Mutations in a nanobody directed at a bacterial DUF5615 domain-containing protein

The nanobody covered a target surface formed by two short helical stretches, the loops around them and nearby strands. Both the structures and the binding changes described here came from computation, not laboratory measurement.

Target sequence: MRILTNENIPTAAVEALRSAGHDVVAVGAVARGSSDKMVLQLAVQENRLLLTFDKDFGELAFGDLHATAGVILLRISARSPSAVADMVVRAIARRDDWGGHFSVIDDTQTRMTALPKRG

Starting nanobody: QVQLQESGGGLVQAGGSLRLSCAASGNVYRLVFSGWYRQAPGKERELVAGILSSGFTNYADSVKGRFTISRDNAKNTVYLQMNSLKPEDTAVYYCAVLAALRSSPRRLEPYWGQGTQVTVSS

A model of the two together, with the target as the first chain:
């Protein structure tokens, strides 16, 4: 998968996703402090799946932005960087239909909602 | 891989203007994100302005209406026009880019410049 991680995603998770074969760009490496709108626009422009802890991306993703690669919101209770890394790698690997969806991953389930298209 | 060269810094009186440039050279295919950061002594580095290759821009609240970020794709160069400068704008200004390389055009890599000093006297 081609993935963009928002700045609060642990480095251990970024590295684990890369080791699993994903192409990961981390906002924290060069675009830290960018607004949520700019981060989502970057993900849309580069056709990357956005991975975030920030629930505010829900409103943005359902707005005028066409997040064709999808958005994953993490609502997990894991506290350590390594626990987050393990959960994220496993969760992403279980599906290949993340595109076009706003998906919420919590400790027990994944909930997926189709993103609107504007014609 | 990619080298960034900042220029245009210097000493200016309050109310004055400066134009910073950041030229990217090397194995660069395109600049996906370009940004200007600044860091004053004893403070954390902060994003001043960013621009996507699509033209979408974002500014820190403290510089809105005074600073303008722009780009010249043919020269792989990003600019920061700084007008109505204030003493609190004094900082080292850093260029940062997220670049696609010619050798790996679908992969994106971060690069930072070495910084250019801007000093605004009252």
């Amino acid at each position: 998968m081609r993935i963009l991680t928002n700045e609060n995603i642990p480095t251990a998770a970024v590295e684990a996703l890369r080791s699993a074969g994903h192409d990961v760009v981390a906002v924290g490496a060069v675009a830290r402090g960018s607004s949520d709108k700019m981060v989502l626009q970057l993900a849309v422009q580069e056709n990357r799946l956005l991975l975030t802890f920030d629930k505010d991306f829900g409103e943005l993703a359902f707005g005028d932005l066409h997040a064709t690669a999808g958005v994953i919101l993490l609502r997990i209770s894991a506290r350590s960087p390594s626990a987050v890394a393990d959960m994220v790698v496993r969760a992403i690997a279980r599906r290949d239909d993340w595109g076009g969806h706003f998906s919420v991953i919590d400790d027990t389930q994944t909930r997926m909602t189709a993103l609107p298209k504007r014609g | 891989q990619v080298q960034l060269q900042e220029s245009g810094g210097g000493l200016v009186q309050a109310g004055g203007s400066l134009r910073l440039s950041c030229a990217a050279s090397g194995n660069v295919y395109r600049l996906v994100f370009s940004g200007w950061y600044r860091q004053a002594p004893g403070k954390e580095r902060e994003l001043v302005a960013g621009i996507l290759s699509s033209g979408f821009t974002n500014y820190a609240d403290s510089v809105k209406g005074r600073f303008t970020i722009s780009r010249d794709n043919a020269k792989n160069t990003v600019y920061l026009q700084m007008n109505s400068l204030k003493p609190e704008d004094t900082a080292v200004y850093y260029c940062a880019v997220l670049a696609a390389l010619r050798s790996s055009p679908r992969r994106l890599e971060p690069y930072w410049g070495q910084g250019t000093q801007v000093t605004v006297s009252s």

Residues were numbered sequentially along each chain, without an antibody numbering scheme. Each candidate was made from the running best, initially the starting nanobody, and compared with it. All mutations were in the binder.

(1) L98M and Y111F were combined in CDR3, where L98 lay against target V25 and V30 and Y111 grazed V30. Our model suggested that the pair hindered recognition of the target. Both replacements kept those contacts, but binder R106 lost its backbone hydrogen bond to target R2. The CDR3 loop may have shifted, though neither mutation could be singled out.

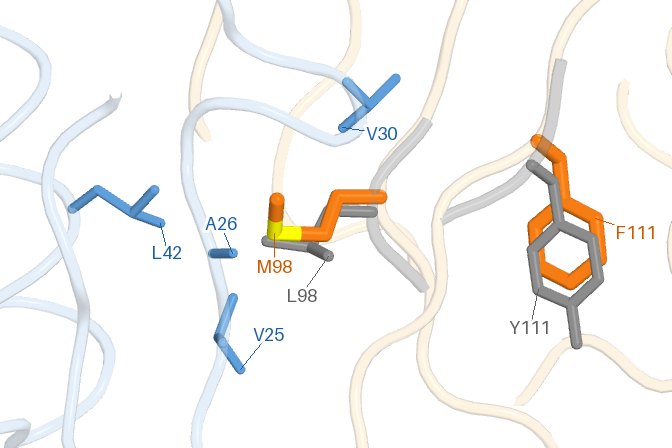
L98M and Y111F near target V25, A26, V30 and L42, with old side chains gray, new ones orange and target residues blue. These views use one predicted model apiece and draw its polar contacts as dashes; a bond that most other predictions lack is treated as absent in the text.

(2) S54R replaced a CDR2 serine that hydrogen-bonded to target Q45 through both backbone and side chain. Predicted binding was equivalent to that of the running best. Arginine kept the backbone bond and rested against Q45, perhaps offsetting the lost hydroxyl bond.

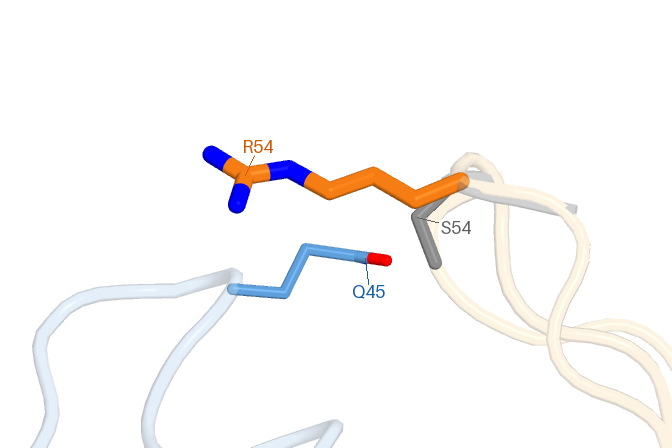
S54R beside target Q45.

(3) F33Y added a hydroxyl to a CDR1 ring that contacted target A31 and M38. The computed effect was favorable, and this candidate became the running best. Tyrosine retained only the A31 contact in this model and formed no new hydrogen bond, so the contacts did not explain the gain.

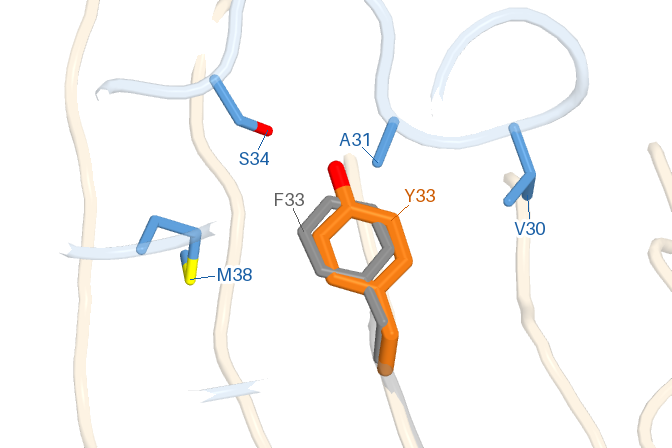
F33Y with target V30, A31, S34 and M38.

(4) S54R was paired with N58D in CDR2. S54 bonded to target Q45, while N58 touched target M38 and bonded to the backbone of S35. The model suggested enhanced recognition, and both mutations were carried forward. R54 behaved as before, and D58 added a second hydrogen bond to S35, although binder L47 lost contact with target G33. A carboxylate accepts hydrogen bonds well and may have contributed, given that S54R had been neutral earlier, but N58D was never tested alone.

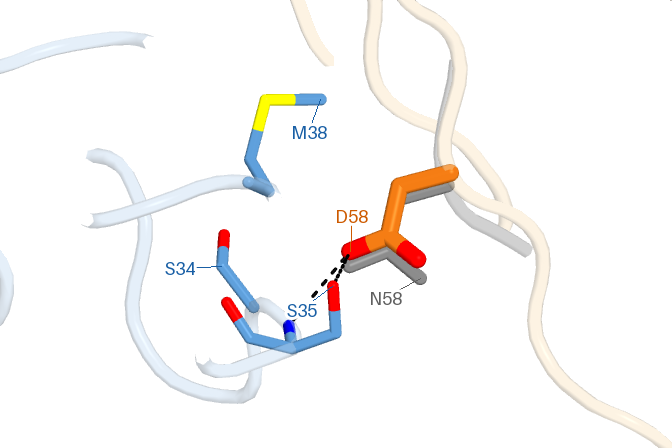
N58D with target S34, S35 and M38.

(5) Y29F removed a hydroxyl from a CDR1 residue with no stable target contact. Modelled binding was judged equivalent. Phenylalanine also stayed clear of the target, and framework Y37 lost its hydrogen bond to the backbone of target R32 at no evident cost.

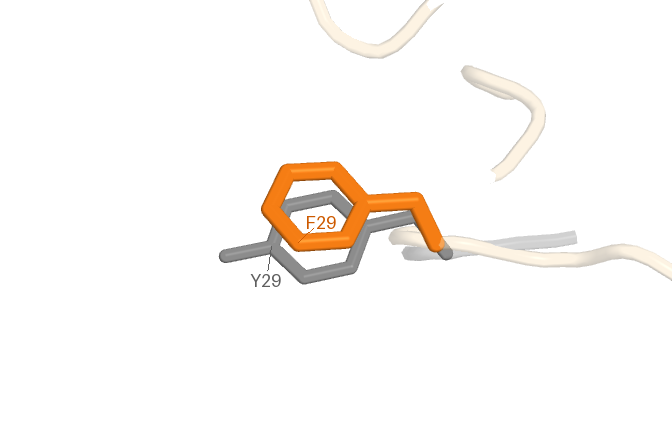
Y29F, with no target residue close enough to be drawn.

(6) Y33F was combined with L52N in CDR2. In the running best, Y33 contacted target V30, A31 and M38, and L52 nestled among target M38, Q41 and L42. The predicted effect was unfavorable. F33 exchanged V30 for L42, while N52 bonded to Q41 but lost L42. Binder V32 and R54 both lost backbone bonds to target Q45, although binder R106 gained one to target R48. Asparagine may have suited this largely nonpolar site poorly, but its effect was not isolated.

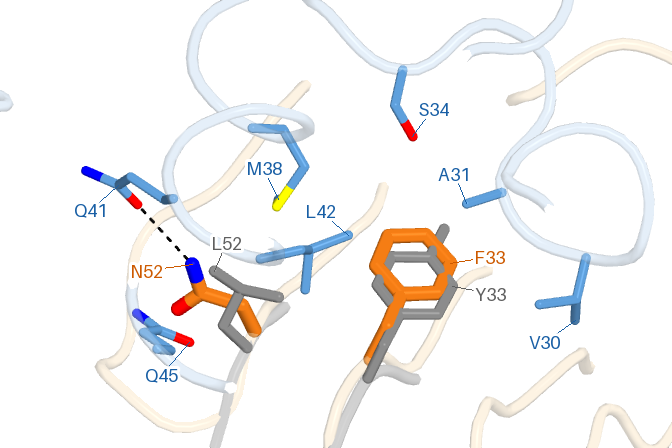
Y33F and L52N with target V30, A31, S34, M38, Q41, L42 and Q45.

(7) F56Q replaced a CDR2 ring lying across target K37, M38 and Q41. The model indicated essentially unchanged recognition. Glutamine touched only Q41, and binder Y33 lost its M38 contact, suggesting that these contacts with K37 and M38 contributed little.

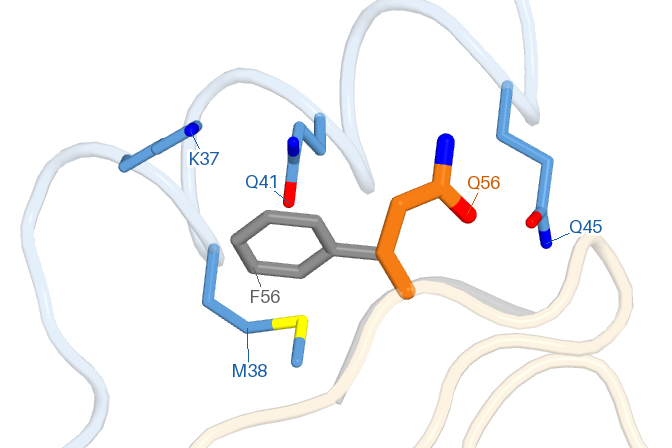
F56Q with target K37, M38, Q41 and Q45.

(8) V28I enlarged a CDR1 residue that made no lasting contact with the target. Predicted binding was comparable to the running best. Isoleucine likewise remained outside the interface. Binder R106 moved away from the like-charged target R2, without apparent benefit.

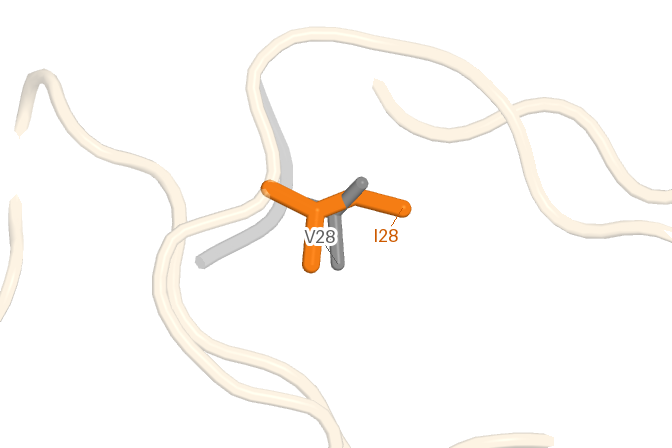
V28I, with no target residue within drawing range.

(9) F56I put a branched aliphatic side chain in place of the ring that touched target K37, M38 and Q41. No appreciable effect was computed. Like glutamine, isoleucine reached only Q41, and binder Y33 again lost M38. Polarity appeared to matter little at this position.

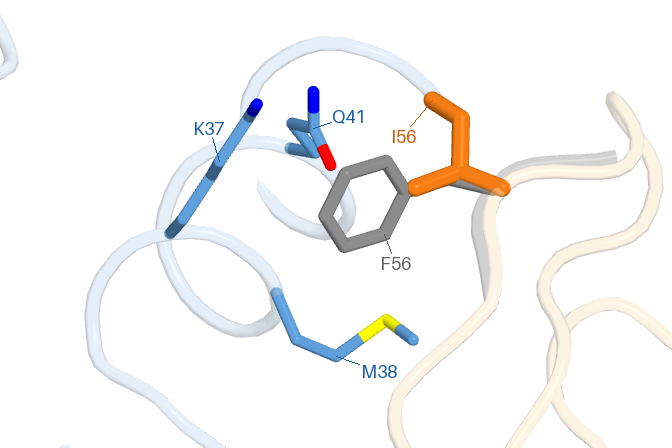
F56I with target K37, M38 and Q41.

(10) R30S shortened the CDR1 arginine that formed a salt bridge with target E46. Our model suggested that recognition was unaffected. Serine made no persistent contact, so the bridge seemed dispensable, as is common for ion pairs exposed to water.

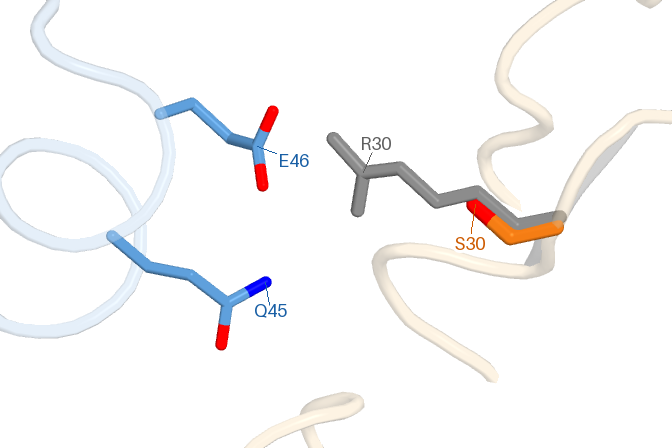
R30S near target Q45 and E46.

(11) Y33F was made alone, removing the hydroxyl from the tyrosine that met target V30, A31 and M38. Binding was predicted to be worse. Phenylalanine lost V30, and binder Y37 lost A31. This agreed with candidate 3 and suggested that tyrosine seated the binder better against these two target residues. It also meant that Y33F could have accounted for the decline in candidate 6.

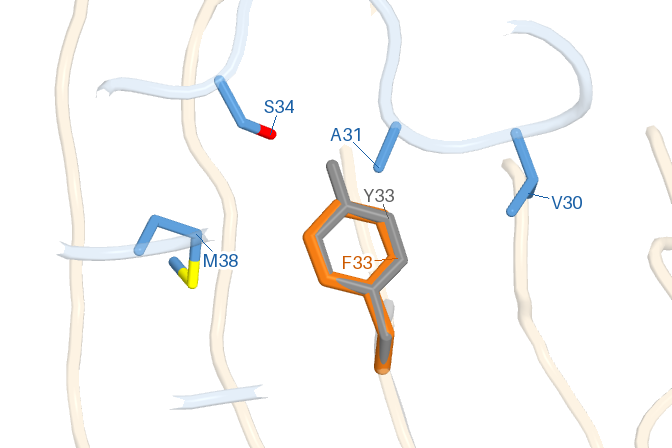
Y33F with target V30, A31, S34 and M38.

(12) L108Y enlarged a CDR3 leucine that contacted target V25 and E46. The computed effect was strongly unfavorable. Tyrosine kept both contacts, reached target R48 and hydrogen-bonded to R2 and E46, while binder L98 lost target L42. Despite the added bonds, the ring may have crowded this charged patch or shielded it from water.

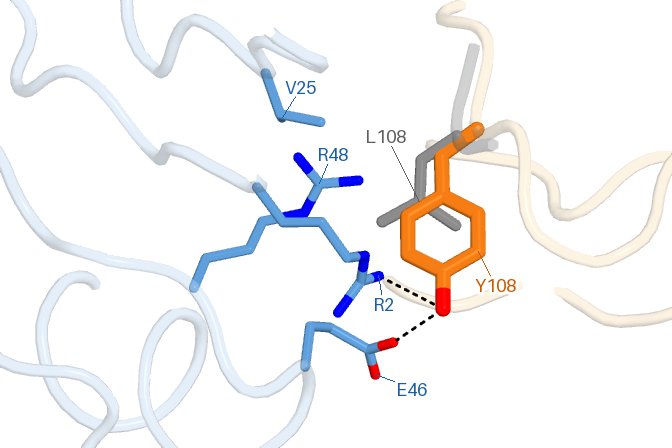
L108Y with target R2, V25, E46 and R48.

(13) F56M introduced a flexible side chain where phenylalanine touched target K37, M38 and Q41. The model suggested no real change in recognition. Methionine preserved all three contacts, though binder Y33 lost M38. It fared like glutamine and isoleucine, reinforcing the inference that position 56 was permissive.

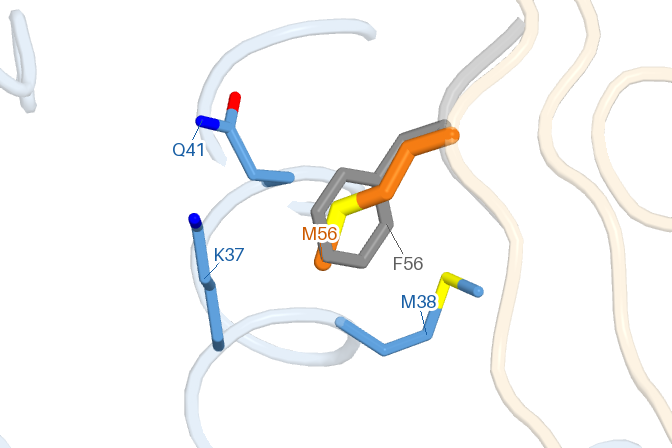
F56M with target K37, M38 and Q41.

(14) I51T altered a CDR2 residue that only brushed target M38. Modelled binding was about equal to the running best. Threonine was similarly peripheral, which probably explained the tolerance, and binder Y37 gained a contact with target R32.

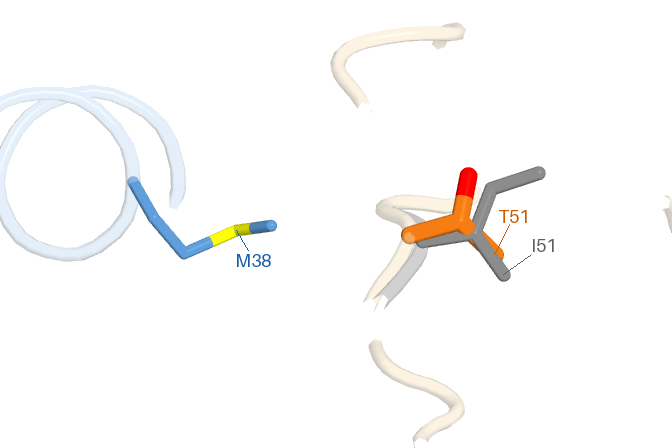
I51T near target M38.

(15) Y33F and F56I were combined, changing the residues that met target V30, A31 and M38, and target K37, M38 and Q41, respectively. The predicted effect was unfavorable. F33 retained only A31 and I56 only Q41, while binder L47 gained target S34. The single mutants pointed to Y33F as the likely cause.

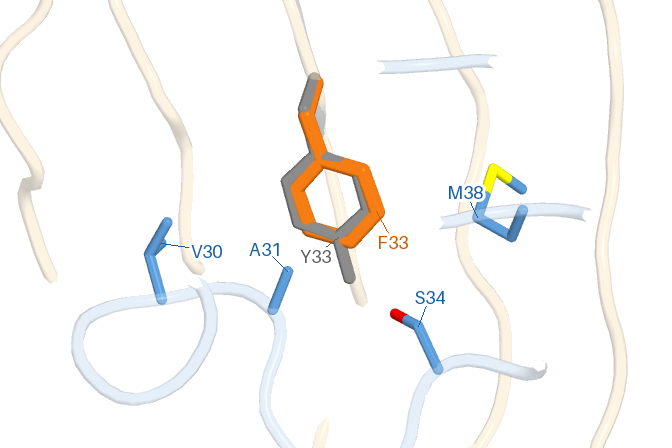
Y33F, one of the paired mutations, with target V30, A31, S34 and M38.

(16) Y33S was paired with R106L in CDR3. Y33 contacted target V30, A31 and M38, and R106 made a backbone hydrogen bond with target R2 despite their like charges. The model suggested severely hindered recognition. S33 lost all stable contact, and L106 merely skimmed target D23 and R48. Binder Y37 lost target A31, L98 lost target V25, and D58 lost its bond to the target S35 backbone. Removing the ring plausibly left a gap, but the two mutations could not be separated.

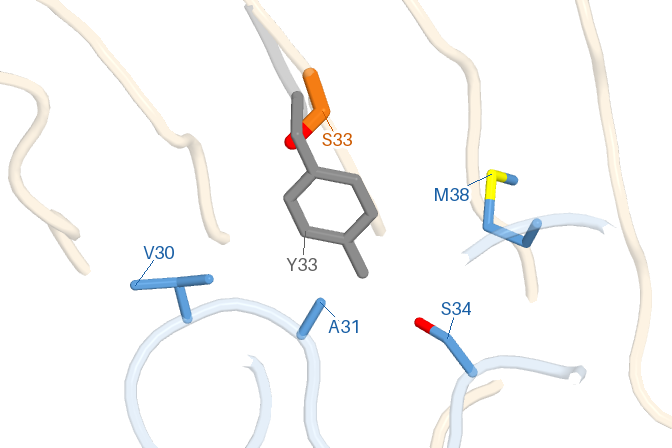
Y33S with target V30, A31, S34 and M38.

(17) F56Q was combined with L108S, replacing the ring against target K37, M38 and Q41 and the leucine against target V25 and E46. Predicted binding was better, and this candidate became the running best. Q56 touched only Q41, and S108 scarcely reached target V25 and R48. Because F56Q alone had been neutral, the gain probably came from L108S, at least alongside Q56. A small polar residue may have relieved crowding near the charged patch, consistent with the result for tyrosine. Binder L98 lost target L42 here too, so that loss alone was unlikely to explain candidate 12.

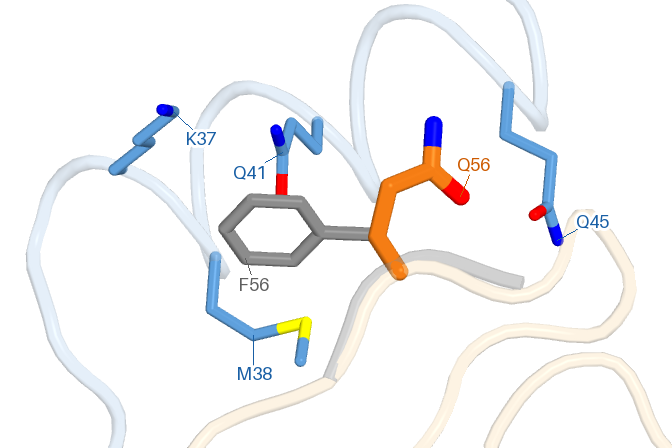
F56Q with target K37, M38, Q41 and Q45.

Candidate 17 was the best design overall, carrying F33Y, S54R, F56Q, N58D and L108S. It was predicted to bind far better than the starting nanobody, with a confidently modelled interface.

Final nanobody: QVQLQESGGGLVQAGGSLRLSCAASGNVYRLVYSGWYRQAPGKERELVAGILSRGQTDYADSVKGRFTISRDNAKNTVYLQMNSLKPEDTAVYYCAVLAALRSSPRRSEPYWGQGTQVTVSS

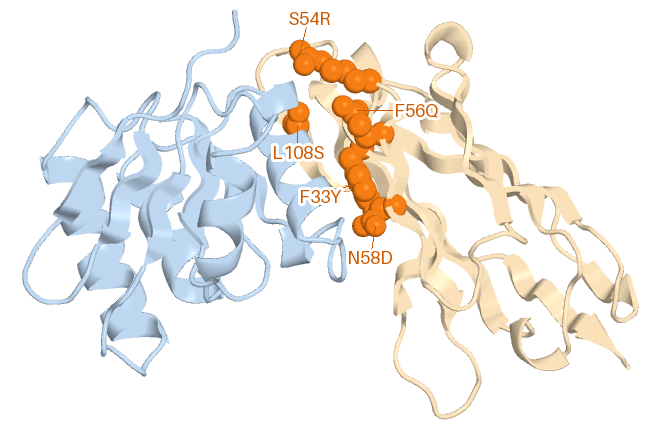
The final complex, with the target pale blue, the binder pale orange and side chains that differ from the start as orange spheres.

Overall, the predictions favored tyrosine at binder position 33, against target V30 and A31, and a small polar residue at 108, near target V25 and R48. They also favored R54 with D58, the aspartate bonding to target S35. The best design retained nonpolar L52 against target M38 and L42, and L98, P110 and W112 around target V30. Binder V32, S53 and R54 hydrogen-bonded to target Q45. The individual importance of these retained contacts was not established. Positions 28, 29, 30, 51 and 56 tolerated every single mutation tried. The predictions argued against phenylalanine at 33, a bulky ring at 108, and the combinations L98M with Y111F and Y33S with R106L. On this surface, side-chain fit appeared to matter more than simply adding contacts.